# Mutating a minibinder against a bacterial protein-tyrosine-phosphatase

The target is a protein-tyrosine-phosphatase from Alphaproteobacteria, possibly one domain of it. Its binding site combines a loop rich in alanine, proline and glycine with neighbouring helices and an exposed phenylalanine.

Target sequence: MTHFLDRPFAFSALAAPGLGPNGLMLCRCPGLRGGQPRTATPGSTTALEADLTLLASNGATDLVTLIGEDERGNLGVGALPRLAMDKGLSWREFPITDRTAPASGRQAEFDQLLDELLTDLAAGRRVAIHCQAGLGRTGLLAAGLLVRSGTGPDDAIALVRSARPGSIETSGQEDFIRKIEFRGLE

Starting 68-residue minibinder: MKNFEFTEEEAEKLRELMEKKEKELNEKAAKEYREKSKGLSKEERKKLMQKLTFEWMIELRIAIYQNQ

Predicted structure:
Amino acid sequence: MTHFLDRPFAFSALAAPGLGPNGLMLCRCPGLRGGQPRTATPGSTTALEADLTLLASNGATDLVTLIGEDERGNLGVGALPRLAMDKGLSWREFPITDRTAPASGRQAEFDQLLDELLTDLAAGRRVAIHCQAGLGRTGLLAAGLLVRSGTGPDDAIALVRSARPGSIETSGQEDFIRKIEFRGLE
Amino acid sequence: MKNFEFTEEEAEKLRELMEKKEKELNEKAAKEYREKSKGLSKEERKKLMQKLTFEWMIELRIAIYQNQ
């Protein structure tokens, strides 16, 4: 397997002044392992628990899931929301279609997500973010948080890619990041 | 000098020191933003955060260089 699943589950830490004292953790979807696609076997749940425990033991207090219920089912991680909450993570969902940015009709919801996460980050929470591979959609939200809090878009993209190589996979995602407006909470 | 050891324990200690330094620099920048942003317009706060983030990036690179 020469896929992103050939490596053990891990996260990329991302810190910056606008991301609070504890910052972000960027990762692939917890519970994914190389080999066969989805199955609701005990090994699947065991992998989910192990990966979520790794995030929590490294200080994660929140988990933002950028893949919707159907995509989670197809990946075999349908138990993810329940197990995240069992591990004490505050769980949020904001589905984004693979290799895209949020649709224009969802701009207000996305802006609200950015502002809520920045408030939580400023209060000392540590936010883990994932999609499937933890690169495109995950990098988009991470860069969005940086831009929303004051980092210039080019610097934000560079910081995210430095922390997690391959992040922000499409020009559409880059274009979306460049249009995010600064809000500067307090 | 040449008796510099590259054990896994020593590499872990270096990573911990750099993480601590990064956190210290983040907190310094965040504190300065809170103090200096009072009474500023939105545009002025944007410029302030951009300046502080740029300074943070430079300070972090200097700290990394000094620990290599």
């Amino acid at each position: 397997m020469t896929h992103f699943l050939d490596r053990p589950f891990a996260f990329s830490a991302l810190a910056a002044p606008g991301l609070g004292p504890n910052g972000l953790m960027l990762c692939r979807c917890p519970g994914l392992r190389g080999g066969q696609p989805r199955t609701a076997t005990p090994g699947s749940t065991t992998a989910l628990e192990a990966d979520l425990t790794l995030l929590a033991s490294n200080g994660a207090t929140d988990l933002v899931t950028l893949i919707g219920e159907d995509e989670r089912g197809n990946l075999g991680v349908g138990a993810l929301p329940r197990l995240a909450m069992d591990k004490g993570l505050s769980w949020r969902e904001f589905p984004i279609t693979d290799r895209t940015a949020p649709a224009s009709g969802r701009q207000a919801e996305f802006d609200q997500l950015l502002d809520e996460l920045l408030t939580d980050l400023a209060a000392g929470r540590r936010v883990a973010i994932h999609c499937q591979a933890g690169l495109g959609r995950t990098g988009l939200l991470a860069a969005g948080l940086l831009v929303r809090s004051g980092t210039g878009p080019d610097d934000a993209i560079a910081l995210v890619r430095s922390a997690r190589p391959g992040s922000i996979e499409t020009s559409g995602q880059e274009d979306f990041i460049r249009k995010i407006e600064f809000r500067g909470l307090e | 000098m040449k008796n510099f050891e590259f054990t896994e324990e020593e590499a872990e200690k270096l990573r911990e020191l750099m993480e601590k330094k990064e956190k210290e620099l983040n907190e310094k920048a965040a504190k300065e933003y809170r103090e200096k942003s009072k009474g500023l317009s939105k545009e002025e706060r944007k410029k302030l955060m951009q300046k502080l983030t740029f300074e943070w990036m430079i300070e972090l690179r200097i700290a990394i260089y000094q620990n290599q």

Every structure here is modelled, and calculation rather than experiment decides whether a mutation strengthens, weakens or maintains binding. Each design is compared with the parent, the best design so far, which is replaced only when outranked. Residues belong to the binder unless identified as the target's.

## p.Asn26Val + p.Ser37Gly + p.Met49Gln + p.Ala63Lys

What happens when two interface residues switch polarity alongside two outlying mutations?

Prediction: The design ranks lower, with no reliable pose. In the parent, Asn26 rests against target Ala16 and Met49 against target Gly150. Both contacts may suffer, and glycine could loosen helix 1.

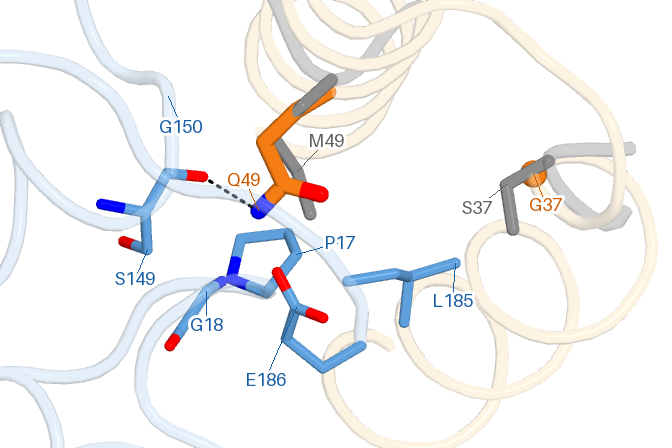
p.Met49Gln and p.Ser37Gly, with old side chains gray, new ones orange and target residues, including Pro17 and Gly150, blue. These views use one predicted model apiece and draw its polar contacts as dashes; the text follows the consensus of the predictions, so the two can differ.

## p.Asn26Asp + p.Glu27Asp + p.Ala30Leu + p.Tyr33Val

How do aspartates and branched side chains suit helix 1?

Prediction: Binding is predicted to be far weaker. The original residues face target Ala16, Pro17, Pro21 and Phe182, nonpolar groups that would offer little to a new charge at position 26. The modelled placement is too uncertain to confirm this.

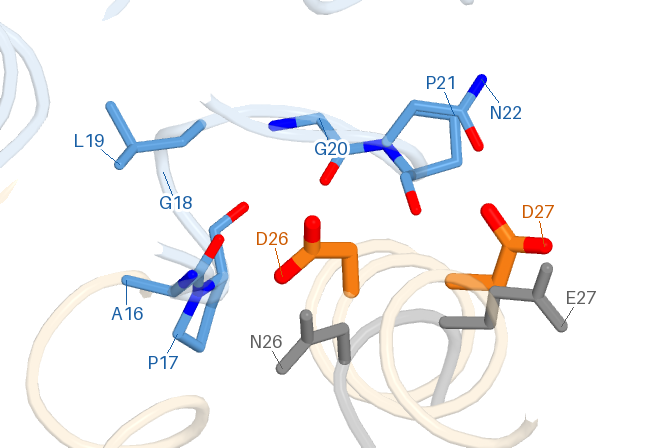
p.Asn26Asp and p.Glu27Asp, overlaid on the parent's pose beside target Ala16 and Pro21.

## p.Lys23Arg + p.Tyr33Leu + p.Arg45Lys + p.Lys46Glu

What if the residues around target Phe182 change, together with position 23?

Prediction: The mutations are expected to reduce affinity. The parent's Arg45 and Lys46 lie against that ring, probably through their hydrocarbon stems, and Tyr33 grazes it. This cover may be disturbed, though no dependable pose emerges.

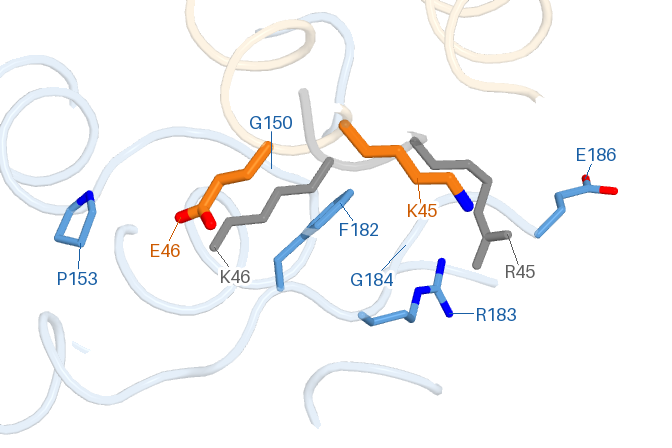
p.Arg45Lys and p.Lys46Glu with target Phe182 and Arg183.

## p.Ala29Leu + p.Tyr33Lys + p.Arg45Val + p.Met49Trp

What comes of redistributing bulk across the helices?

Prediction: This design ranks far lower. Ala29 originally meets target Pro17, and Met49 meets target Gly150. Larger replacements could crowd both spots, while valine may fall short of target Phe182, but the new arrangement is unresolved.

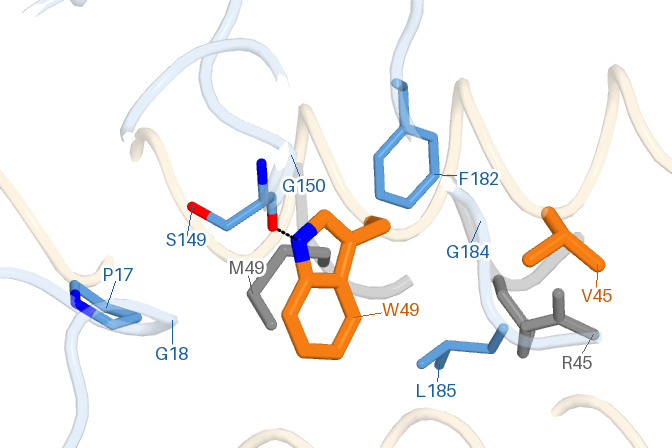
p.Met49Trp and p.Arg45Val with target Pro17, Gly150 and Phe182.

## p.Ala30Met + p.Lys42Leu

How does the interface take two hydrophobic replacements?

Prediction: They are predicted to destabilize the complex greatly. Lys42 leans on target Phe182 and hydrogen-bonds to its backbone, a bond leucine's side chain cannot make. Met30 might also crowd target Pro17, although the pose is uncertain.

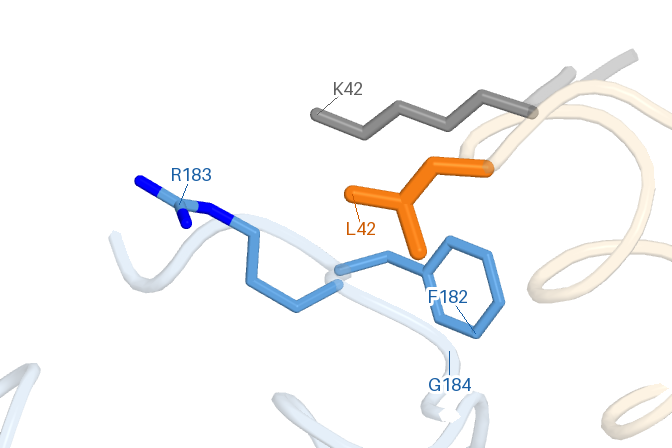
p.Lys42Leu, overlaid on the parent's pose beside target Phe182 and Arg183.

## p.Arg45Met + p.Met49Ser

What follows from shortening two side chains on helix 2?

Prediction: The design is predicted to bind worse and cannot be placed reliably. Methionine could plausibly mimic the stem of Arg45 against target Phe182, but serine probably lacks the reach of Met49 toward target Gly150.

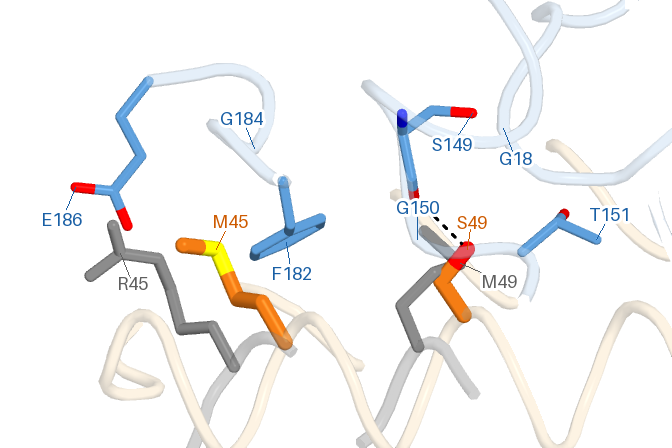
p.Met49Ser and p.Arg45Met with target Gly150 and Phe182.

## p.Lys23Met + p.Arg45Glu + p.Met49Thr + p.Trp56Leu

What if the binder's tryptophan is among the residues replaced?

Prediction: Weaker binding is expected. Trp56 spans target Ala15, Ala16, Pro17 and Leu159, a nonpolar patch that leucine would likely cover less fully. With four mutations and a doubtful pose, its share is unknown.

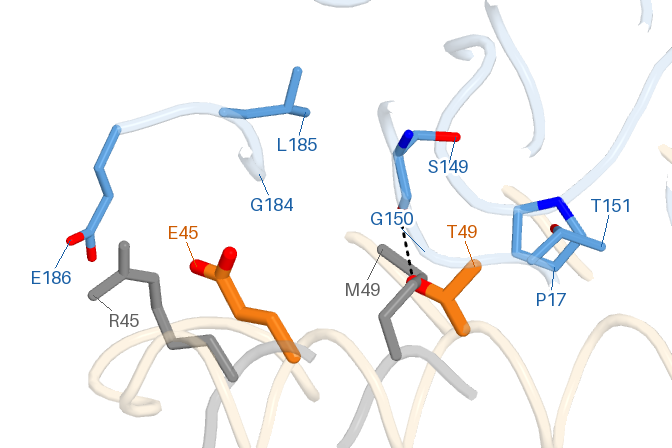
p.Met49Thr and p.Arg45Glu with target Pro17, Gly150 and Gly184.

## p.Lys23Met + p.Asn26Met + p.Lys46Val + p.Thr53Gln

How does a more hydrophobic binding face fare?

Prediction: It ranks much lower, and its position on the target is unclear. Asn26 and Lys46 previously touch target Ala16 and Phe182, respectively, while Thr53 skims target Thr151. The replacements may fit poorly, and valine tends to disfavor helices.

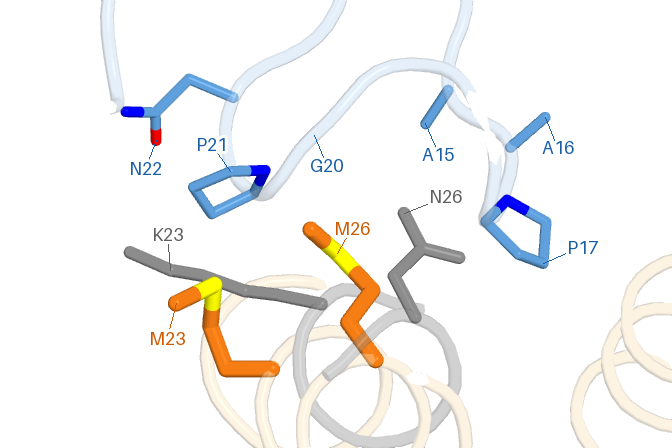
p.Asn26Met and p.Lys23Met, overlaid on the parent's pose beside target Ala16, Pro21 and Asn22.

## p.Lys42Glu + p.Gln50Thr

What does reversing a charge near target Arg183 do, alongside a shorter residue 50?

Prediction: The pair is expected to reduce affinity. Glutamate would relieve repulsion from that arginine but, like leucine, cannot donate lysine's hydrogen bond to target Phe182. The bond may matter more, though the pose is unreliable and Thr50 could contribute.

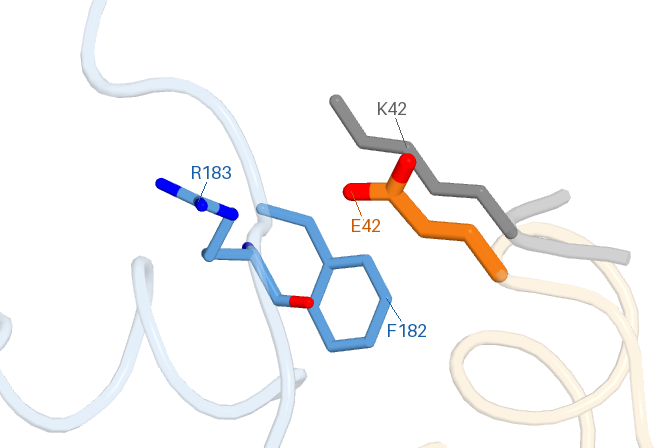
p.Lys42Glu with target Phe182 and Arg183.

## p.Met18Phe + p.Lys23Glu + p.Ala30Ser + p.Tyr33Ile

What results from four mutations spread along helix 1?

Prediction: The design is predicted to bind more tightly and becomes the parent. The binder shifts, and where Met18 has no stable contact, Phe18 settles against target Ala13, Leu14, Ala15 and Leu159, a nonpolar surface suited to a ring. Ser30 meets target Pro21 and Ile33 meets target Pro17, replacing marginal contacts, while Glu23 has no lasting partner.

Elsewhere, Phe4 reaches target Asp155, Ala11 and Arg15 engage target Ser162, and Asn26 leaves target Ala16. No single mutation can take the credit.

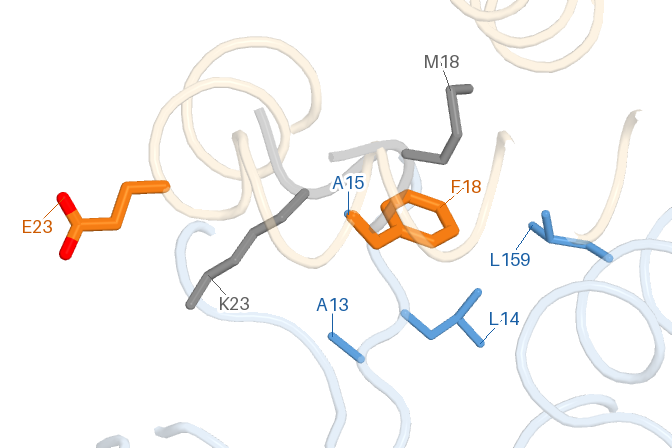
p.Met18Phe and p.Lys23Glu, with the earlier binder overlaid on the new pose beside target Ala13, Leu14, Ala15 and Leu159.

## p.Phe18Tyr + p.Lys46Gln

What if ring 18 gains a hydroxyl and residue 46 becomes neutral?

Prediction: Far tighter binding is predicted, and both mutations carry forward into the new parent. Tyr18 gives up target Leu14 and Leu159 but stays against target Ala13 and Ala15, adding a hydrogen bond to the latter's backbone. Gln46 keeps lysine's contact with target Phe182.

Glu22, Ala29 and Met49 pick up target Ala13, Ala15 and Gly18, respectively, while Phe4 and Arg15 lose contacts. The new bond plausibly anchors helix 1, but neither mutation is tested alone.

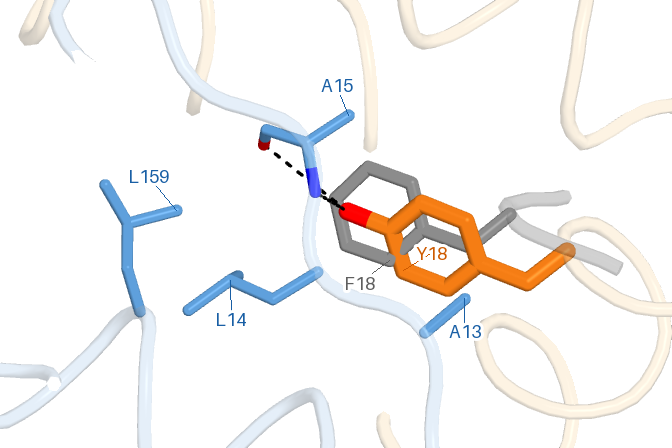
p.Phe18Tyr with target Ala13, Leu14, Ala15 and Leu159.

## p.Phe6Leu + p.Tyr18Gly + p.Glu22Thr + p.Leu25Phe

What happens when two rings go and another appears at position 25?

Prediction: The complex is predicted to be strongly destabilized, with no trustworthy pose. Glycine removes the ring and hydroxyl that Tyr18 presents to target Ala15, and threonine cannot reproduce the salt bridge from Glu22 to target Arg126. Either loss could matter.

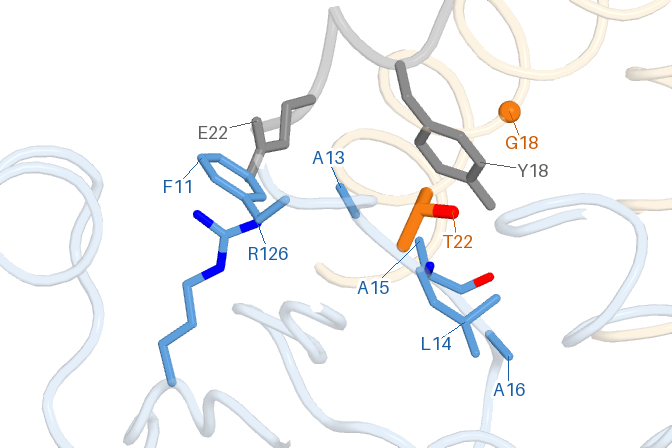
p.Glu22Thr and p.Tyr18Gly, overlaid on the parent's pose beside target Ala13, Ala15 and Arg126.

## p.Glu5Trp + p.Phe6Leu + p.Tyr18Trp + p.Met49Gln

How does a design with two extra tryptophans compare?

Prediction: It is predicted to bind far worse. Tryptophan probably cannot match the hydrogen-bond geometry of Tyr18, and glutamine brings polarity where Met49 nestles among target Pro17, Gly18, Ser149 and Gly150. An uncertain pose leaves both explanations tentative.

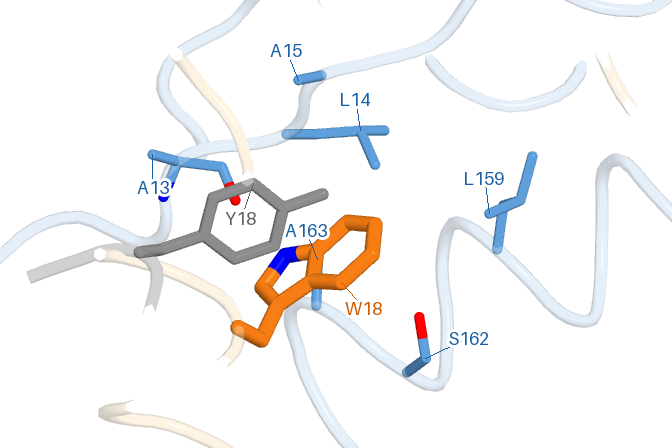
p.Tyr18Trp, overlaid on the parent's pose beside target Ala13, Ala15 and Leu159.

## p.Phe4Arg + p.Leu14Gln

What if two hydrophobic residues near the N-terminus turn polar?

Prediction: Expected affinity falls sharply, and no clear pose remains. Leu14 normally sits against target Ser162, while Phe4 only brushes target Asp155 and Ala158. These modest contacts hardly explain so large an effect; the residues may also support the binder's fold.

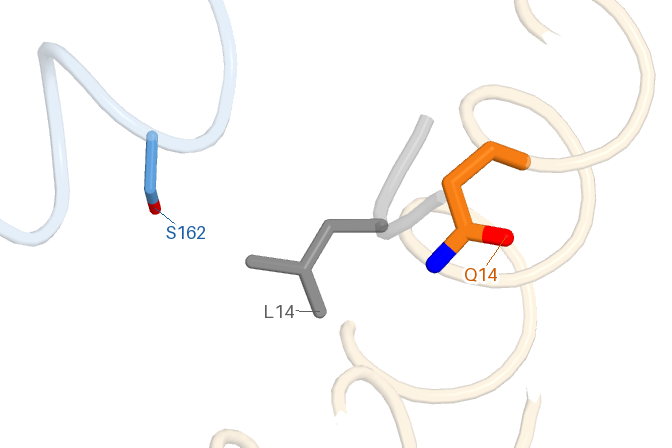
p.Leu14Gln, overlaid on the parent's pose beside target Ser162.

## p.Glu5Leu + p.Leu14Phe + p.Ile33Thr + p.Arg45Tyr

How do more hydrophobic edges combine with threonine at position 33?

Prediction: The design ranks far lower. Leu5 gains firmer contact with target Ala158, as does Tyr45 with target Phe182 and Leu185, and Phe14 retains target Ser162. However, Thr33 only grazes target Pro17, and Met49 loses target Gly18. Covering that loop may count for more than added contact at the edges.

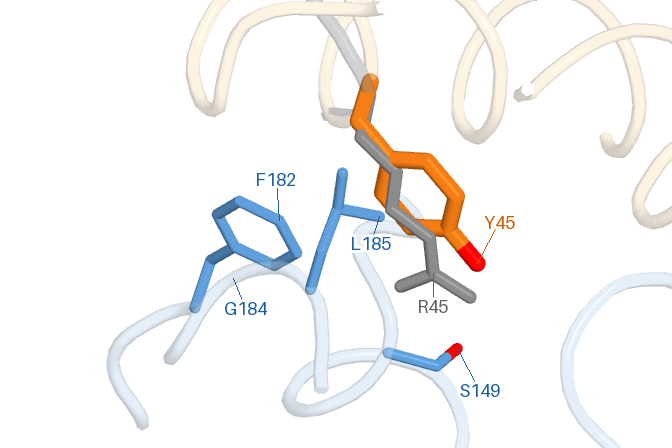
p.Arg45Tyr with target Phe182, Gly184 and Leu185.

## p.Glu22Asn + p.Ser30Ile

What is the effect of neutralizing position 22 and enlarging position 30?

Prediction: Much weaker binding is predicted. Asparagine cannot keep the salt bridge to target Arg126, and isoleucine lacks the hydroxyl with which Ser30 can bond to the backbone of target Gly20. Both are plausible causes, though the new geometry is unresolved.

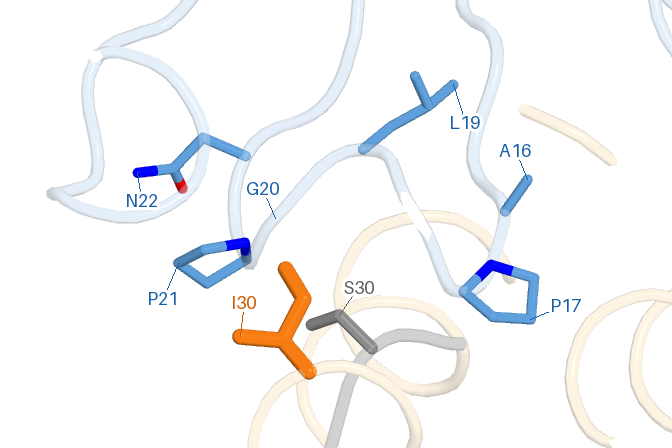
p.Ser30Ile, overlaid on the parent's pose beside target Gly20 and Pro21.

## p.Phe6Leu + p.Leu25Gln

What do a smaller loop residue and a polar helix residue do together?

Prediction: They are expected to reduce affinity substantially. Phe6 lies against target Ser162, whereas Leu25 scarcely reaches target Ala15. Every design containing p.Phe6Leu ranks far lower and lacks a reliable pose, which suggests the ring matters, but other mutations always accompany it.

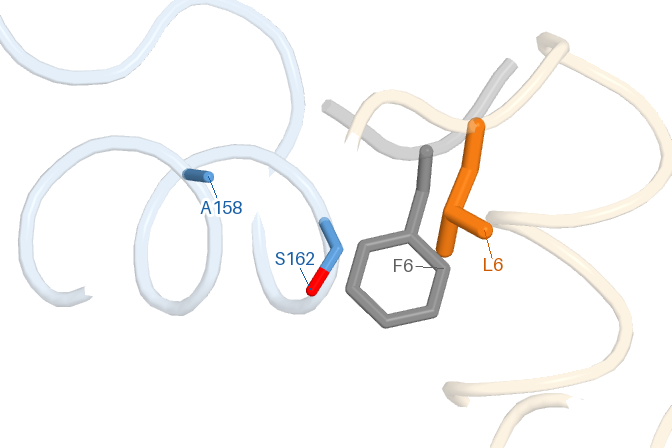
p.Phe6Leu with target Ala158 and Ser162.

## p.Glu5Asn + p.Gln46Arg

How does a more positive binder fare?

Prediction: This one ranks far below the parent, with its placement in doubt. Glu5 makes only glancing contact with target Ala158, and Gln46 rests on target Phe182. Positive charge may suit position 46 poorly, but the contacts do not establish a cause.

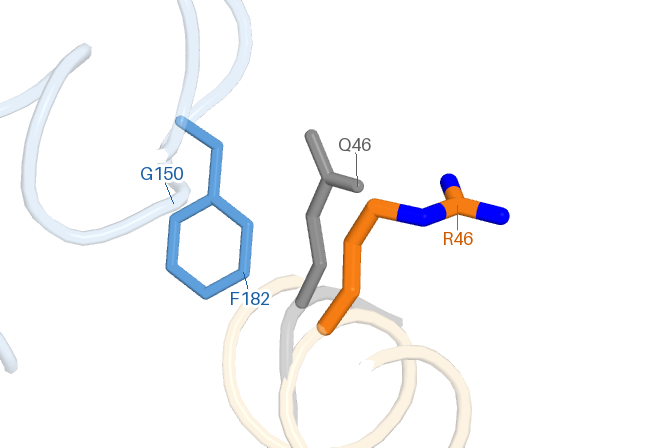
p.Gln46Arg, overlaid on the parent's pose beside target Gly150 and Phe182.

## p.Met18Tyr + p.Lys23Glu + p.Ala30Ser + p.Tyr33Ile + p.Lys46Gln

These accumulated mutations define the best design overall. It is predicted to bind far better than the starting minibinder, and its interface is modelled with confidence.

Final sequence: MKNFEFTEEEAEKLRELYEKKEEELNEKASKEIREKSKGLSKEERQKLMQKLTFEWMIELRIAIYQNQ

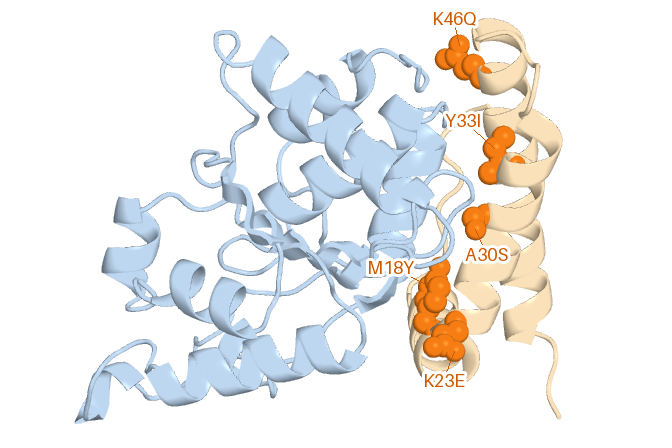
The whole final complex, with the target pale blue, the binder pale orange and side chains that differ from the start as orange spheres.

## What does this target want from a binder?

The predictions favor close nonpolar cover of the target's loop from Ala15 to Asn22, combined with hydrogen bonds to its backbone. Tyr18 and Trp56 supply both at target Ala15, as aromatic residues with a hydrogen-bond donor. Compact polar Asn26 and Ser30 bond to the backbone of target Asn22 and Gly20, respectively. Small Ala29 fits against the loop, while hydrophobic Ile33, Met49 and Leu52 surround target Pro17.

Around this centre, the favored design has acidic Glu22 opposite target Arg126, Thr53 hydrogen-bonded to target Thr151, and Met57 against target Leu159. Nonpolar Phe6, Ala11 and Leu14 enclose target Ser162, and the long side chains of Lys42 and Gln46 meet target Phe182.

The predictions disfavor designs that remove these hydrogen bonds or the salt bridge, put bulky residues at positions 29 or 30, or make positions 14, 33 or 49 polar. Because every design combines mutations, these preferences are inferences about each position.